Substitutions in a minibinder against ribosomal protein uL18

The target is large ribosomal subunit protein uL18 from an unclassified bacterium.

Target sequence: MAYKKRSNSSTAQRQLRHKRRRNSGTAERPRLTVFFSNKHVFAQVIDDLKGATLCACGTLSKDLKELAQGKAQSEAAAIVGKAIGERAKAAGVEKVYFDRSGYKYGKRLKALADAARKSGLDF

Starting binder sequence: SKEEKEEEKRDLEEMMKNHKEYLERKMAEVAEEAAEGGPPEEVAAIVAALLSGWAVFQKKVNKALEEIDAASQ

Folding the sequences together gives this model.
Amino acid sequence: MAYKKRSNSSTAQRQLRHKRRRNSGTAERPRLTVFFSNKHVFAQVIDDLKGATLCACGTLSKDLKELAQGKAQSEAAAIVGKAIGERAKAAGVEKVYFDRSGYKYGKRLKALADAARKSGLDF
Amino acid sequence: SKEEKEEEKRDLEEMMKNHKEYLERKMAEVAEEAAEGGPPEEVAAIVAALLSGWAVFQKKVNKALEEIDAASQ
Repeated sequence: MAYKKRSNSSTAQRQLRHKRRRNSGTAERPRLTVFFSNKHVFAQVIDDLKGATLCACGTLSKDLKELAQGKAQSEAAAIVGKAIGERAKAAGVEKVYFDRSGYKYGKRLKALADAARKSGLDF
Repeated sequence: SKEEKEEEKRDLEEMMKNHKEYLERKMAEVAEEAAEGGPPEEVAAIVAALLSGWAVFQKKVNKALEEIDAASQ
């Protein structure tokens, strides 16, 4: 069992606050999250400091659903990856923290990530 | 067809389940941060972020369900 140490000094509290600012993601690195089903891909970019979703897209919308119709899941993931990358860039986001949402790294996650990177997202 | 519509709805339910499981994991992480004395305003912002993401996702699912019903005969 790991044990925690806490200092009682005010200096330690200031240092802890600095560490937490770095751990919560920076204003420069919103969180890119993804969700899959057998038929759908969905992605969102979220600012954890503001508590707000900056952009989202997926095959749930008619436009991307039509574009992905008849395509393999990895190809649909690439379509969504491109779209979320473009929308994030339009919202002024350059860097993200990619949260895999508990999915194992595989073909569809790679396809989404590669497409988002090609759209200019740094992660 | 009726079978295709029901299959689509089951798929959306599975996607919602996956999102809920993610949300539960992230909320557990936030609860640990709060218990360790994390600043209340940062904890609150993360909770708001998680709920915002859920609300946006739910809105998209509801629209997709409406479009399925509108397309059926």

Every structure and effect described here comes from computational prediction, with nothing measured experimentally.

The first variant combines E7A and F57Y in the binder and ranks lower than the starting sequence. E7, in the first helix, forms a salt bridge with target K39, which alanine only grazes. In the second helix, Y57 rests against target F42 just as the phenylalanine does. Binder N18 also loses its hydrogen bond to the backbone of target F36. The cost could come from the missing charge or the added hydroxyl, and the starting sequence remains the parent.

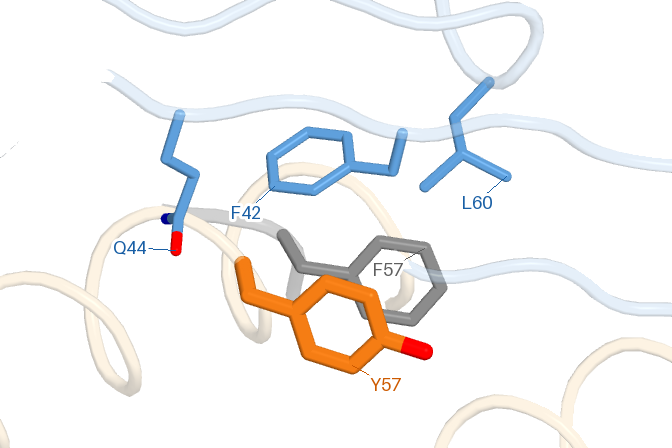
Binder F57Y beside target F42, Q44 and L60, with the old side chain in gray, the new one in orange and target residues in blue. In every panel, a dashed line is a polar contact in that particular model; the discussion ignores those that don't recur across predictions.

With E7Q and E8N, the ranking is essentially unchanged. The K39 salt bridge goes again, as does the N18 hydrogen bond, so neither appears essential. Binder E8 contacts target H40 and pairs with target K65, whereas N8 hydrogen bonds to target K39. A new salt bridge between binder E33 and target R21 may offset some of these losses. The parent sequence is kept.

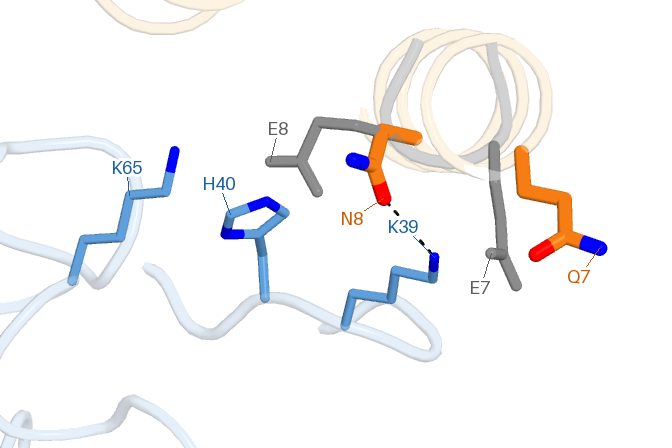
Binder E7Q and E8N with target K39, H40 and K65.

S52D together with G53A is computed to be strongly unfavorable, and the binder can no longer be placed reliably. In the parent sequence, these second-helix residues lie against the target's strands. S52 touches target A52 and hydrogen bonds to both the backbone and side chain of target T53, while the binder's G53 backbone bonds to target Q44 and T53. So close an approach plausibly leaves little room for a carboxylate or an extra methyl group.

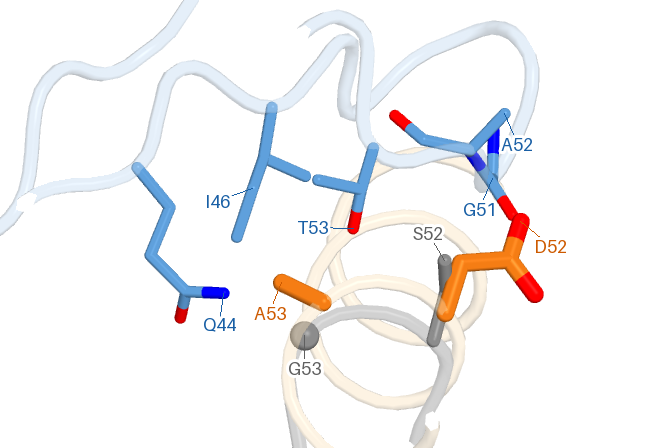
Binder S52D and G53A laid onto the parent's pose, with target Q44, I46, G51, A52 and T53.

The variant carrying D11N and Y22L ranks far lower, with no dependable binding arrangement predicted. Binder D11 hydrogen bonds to target S37 and the backbone of N38 and K39, a loop setting that suits a carboxylate better than a neutral amide. Binder Y22 lies against target F35, D99 and S101 and hydrogen bonds to R31 and D99. Leucine has neither its ring nor its hydroxyl. Either substitution could explain the result.

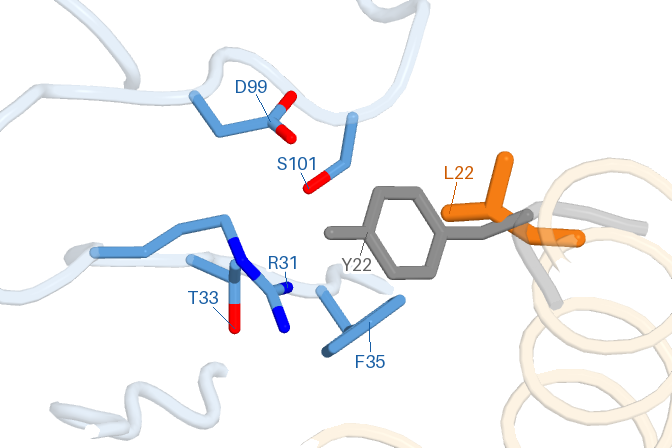
Binder Y22L laid onto the parent's pose, with target R31, T33, F35, D99 and S101.

Pairing G53D with F57V is also computed to be very unfavorable. Binder D53 hydrogen bonds to target Q44 and touches I46, but the backbone bond to T53 is gone. V57 contacts target F35 and F42, while binder M15 loses touch with target F36 and V41 and picks up L60. The new contacts evidently do not compensate, perhaps because a charge is crowded into the glycine's place or because valine fills less space than the ring.

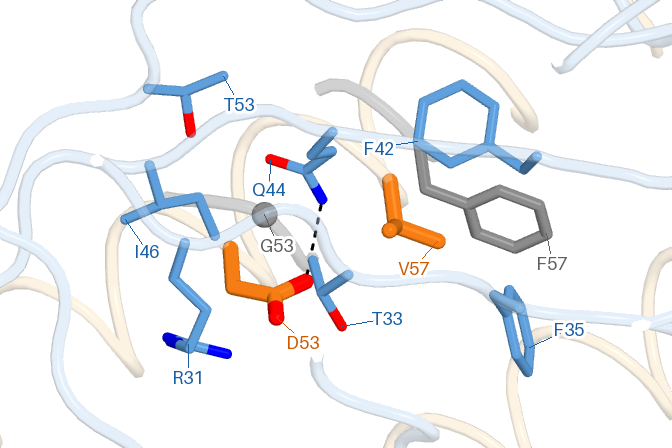
Binder G53D and F57V with target R31, T33, F35, F42, Q44, I46 and T53.

E8R plus A45P ranks much lower, and the modelled placement becomes uncertain. Arginine reverses the charge of a binder residue that pairs with target K65, on a surface that also carries K39. Binder A45 sits against target L49, and proline, lacking a backbone NH, may distort the second helix there.

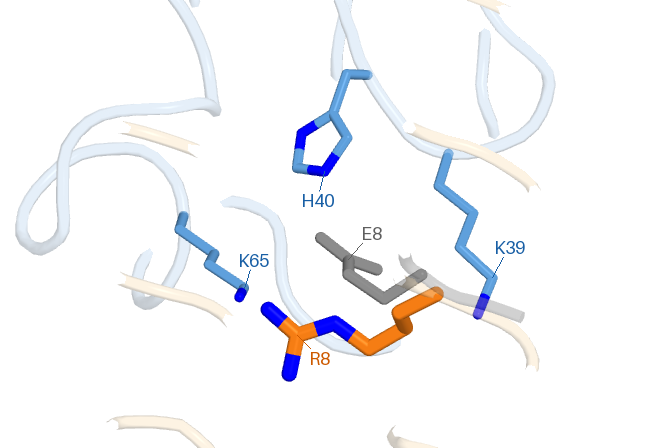
Binder E8R laid onto the parent's pose, with target K39, H40 and K65.

A large drop in rank follows A49L and G53N. Binder A49 nestles against target D48 and G51, but leucine keeps only D48. N53 touches target I46 without the glycine's backbone hydrogen bonds. The binder shifts, losing the salt bridge from its K26 to target D99 and the contact from its A45 to target L49. Larger side chains on this face probably keep the helix from seating as before. The starting sequence is still the parent.

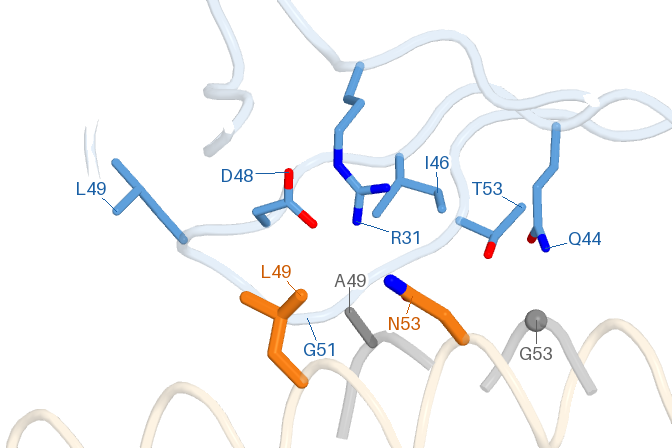
Binder A49L and G53N with target R31, Q44, I46, D48, L49, G51 and T53.

The combination of H19L and E67R is computed to be unfavorable. Binder position 19 contacts target F35 as either residue, and R67 gains a hydrogen bond to the backbone of target L60 where glutamate has no lasting contact. Elsewhere, binder M15 loses target V41 and binder N18 loses its bond to target F36. Leucine may fit less well than the flat histidine ring, but the contacts give no clear cause.

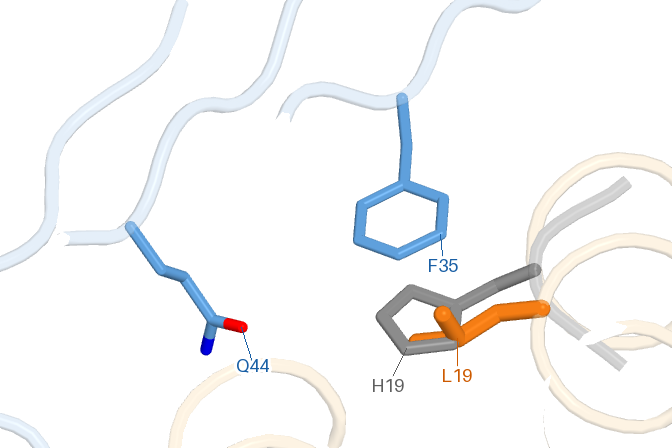
Binder H19L with target F35 and Q44.

R25K and A64N leave the ranking about where it is. Lysine gives up the hydrogen bond from binder R25 to the backbone of target S101. N64 reaches further than alanine, contacting target L60 and hydrogen bonding to its backbone and to K65. Binder K60 trades contact with target F42 for a bond to S61. These gains and losses may cancel or simply matter little, and neither substitution is kept.

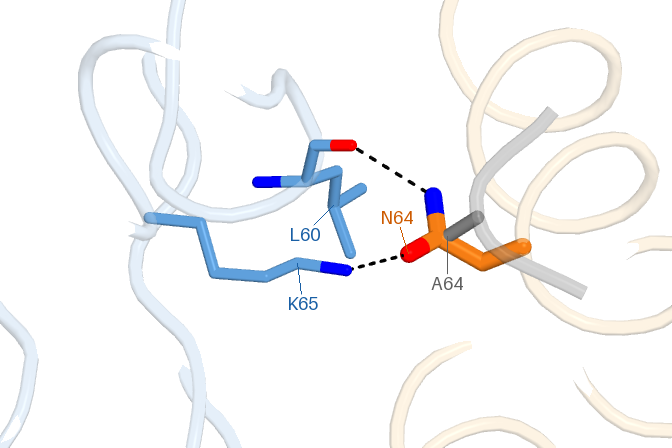
Binder A64N with target L60 and K65.

The variant with I46F and V61Y ranks higher. Binder I46 only brushes target D48, whereas the larger phenylalanine lies against both S24 and D48. Position 61 makes only marginal contact with target L60 before and after. Binder E14 gains contact with target S37, although binder M15 loses V41 and F42. The ring at 46 filling spare room is a plausible explanation, but it is not tested alone. Both substitutions enter the parent sequence.

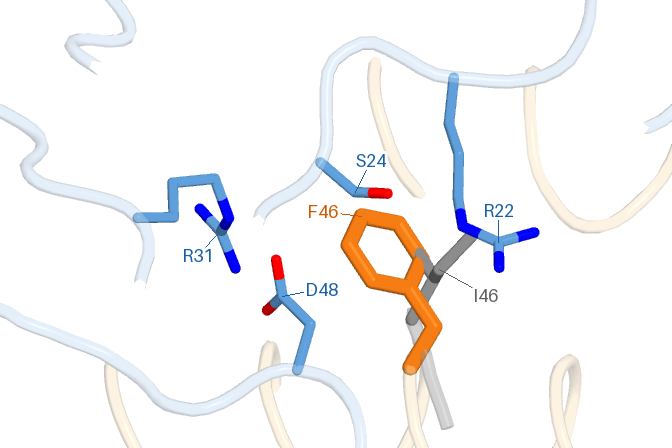
Binder I46F with target R22, S24, R31 and D48.

On this new parent, A48S with S52N is computed to be unfavorable. Binder position 48 stays at the fringe of target G51. N52 preserves the hydrogen bonds to target T53 but loses serine's contact with target A52. That suggests a close fit matters here as well as hydrogen bonding, though replacing the helix-favoring alanine at 48 could also contribute.

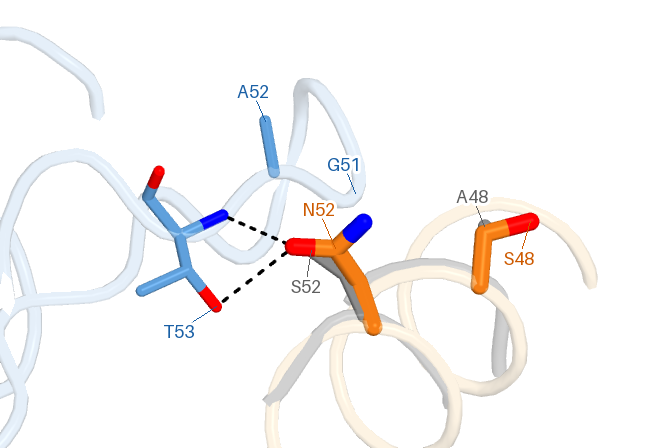
Binder A48S and S52N with target G51, A52 and T53.

E42K and A49M together rank far below the parent sequence, and the prediction gives no trustworthy complex. Binder E42 hydrogen bonds to target H18 and forms a salt bridge with target R22, so lysine would bring a positive charge to a basic helix. Methionine, meanwhile, needs much more room than alanine beside target D48 and G51. Repulsion and crowding are both reasonable suspects.

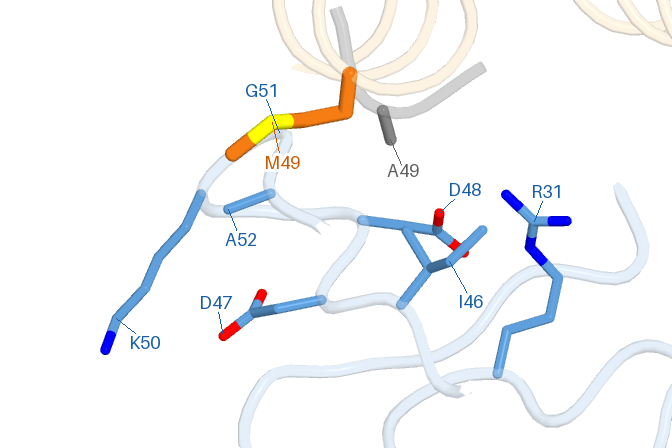
Binder A49M laid onto the parent's pose, with target R31, I46, D47, D48, K50, G51 and A52.

Substituting D11Q and N18I is computed to be highly unfavorable, again leaving the binder's position unresolved. Glutamine is neutral and longer than the aspartate that fits the target's S37 to K39 loop. Isoleucine's side chain cannot make the bond from binder N18 to the target F36 backbone. Since the E7Q/E8N variant loses that bond without penalty, suspicion leans toward position 11, although a branched residue at 18 may have its own cost.

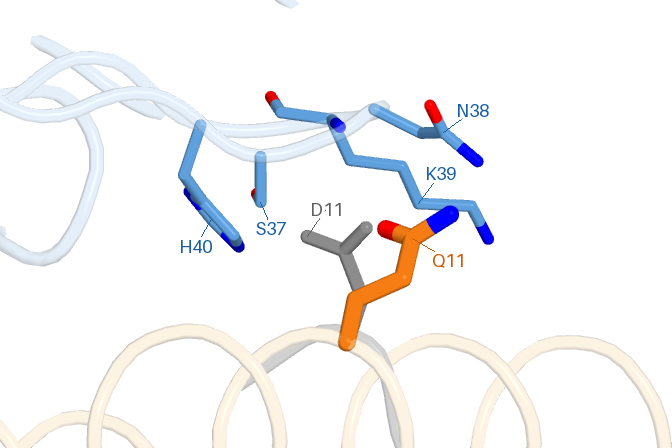
Binder D11Q laid onto the parent's pose, with target S37, N38, K39 and H40.

When E8R is combined with E29D, the variant ranks lower and adopts a different pose. Binder R8 has no persistent target contact in place of the salt bridge to K65, and D29 loses glutamate's slight contact with target R21. Both variants containing R8 fall in rank while the one with N8 does not, so a positive charge there may be more disruptive than simply removing the negative one.

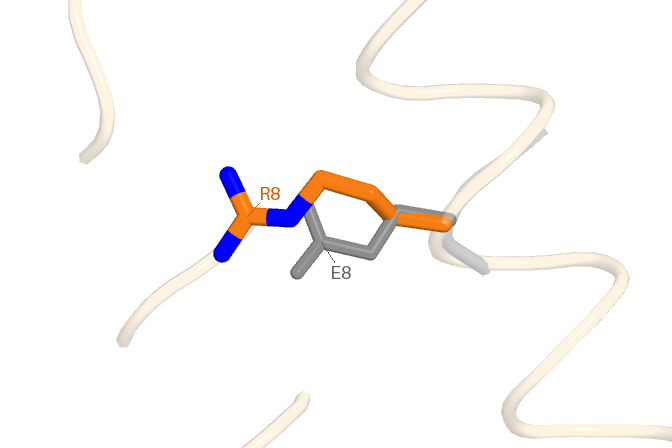
Binder E8R, with the old binder laid onto the new pose and no target residue near enough to draw.

E7Y with R25A makes no appreciable difference to the rank. Tyrosine stays against target K39, and binder E8 takes over the salt bridge to it. Alanine at 25 drops the bond to target S101, just as lysine does. Both positions appear tolerant, and the parent sequence stays as it is.

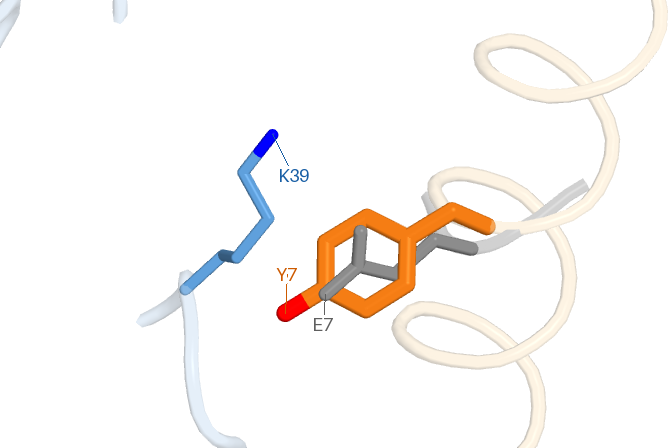
Binder E7Y with target K39.

The A48F and A49V variant ranks far lower, with no reliable docking predicted. Both binder alanines sit by target G51, and A49 also touches target D48. A bulky ring and a branched side chain may not fit against that turn. Leucine, methionine and valine at 49 all accompany large drops, though always alongside a second substitution.

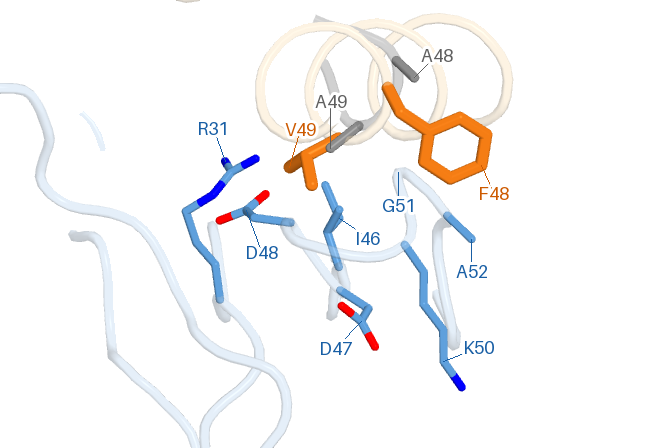
Binder A48F and A49V laid onto the parent's pose, with target R31, I46, D47, D48, K50, G51 and A52.

N18H with E29R is computed to be favorable. The binder's new H18 keeps the hydrogen bond to the target F36 backbone and adds one to target Y103. R29 makes fuller contact with target R21 than glutamate does, despite bringing like charges together. Binder M15 regains target V41 and F42 and reaches L60, while binder E7 loses its close packing with K39. The added hydrogen bond and better seating of M15 could explain the gain, but neither substitution can be credited alone. Both are kept.

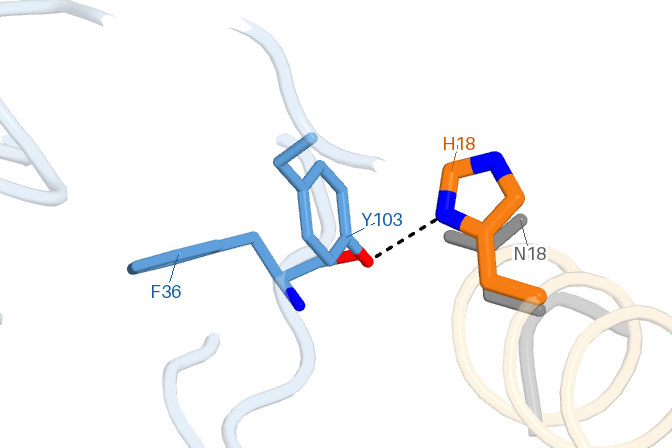
Binder N18H with target F36 and Y103.

The best design therefore carries N18H, E29R, I46F and V61Y. It ranks far higher than the starting sequence, and its interface is predicted with confidence.

Final binder sequence: SKEEKEEEKRDLEEMMKHHKEYLERKMARVAEEAAEGGPPEEVAAFVAALLSGWAVFQKKYNKALEEIDAASQ

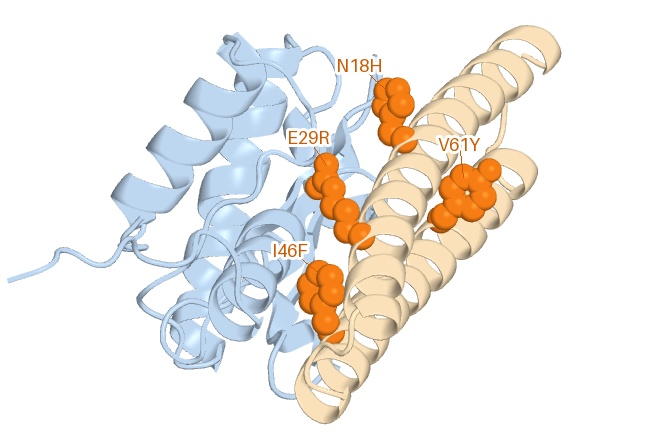
The final complex, with the target in pale blue, the binder in pale orange and side chains that differ from the start as orange spheres.

On the binder's first helix, the predictions favor a short acidic side chain at 11 for the target's S37 to K39 loop, and a hydrophobic M15 among target F35, F36, V41 and F42. They also favor a hydrogen-bonding histidine at 18 that reaches target F36 and Y103, and tyrosine at 22 for target F35, R31 and D99. In the final model, binder K26 pairs with target D99, and binder E32, E33, E36 and E42 form salt bridges with the target's basic helix.

On the second helix, the predictions favor small residues at A49, S52 and G53, where the binder runs close to target Q44 and the D48 to T53 stretch. Aromatic rings fit on either side, with binder F46 against target S24 and D48, and binder F57 against target F42 and L60. Binder positions 7 and 25 seem flexible in what they accept. Because every substitution is tested in a pair, the cautions are inferences: avoid enlarging binder positions 49, 52 and 53, replacing D11 or Y22, putting proline at 45, or introducing a positive charge at 8 or 42.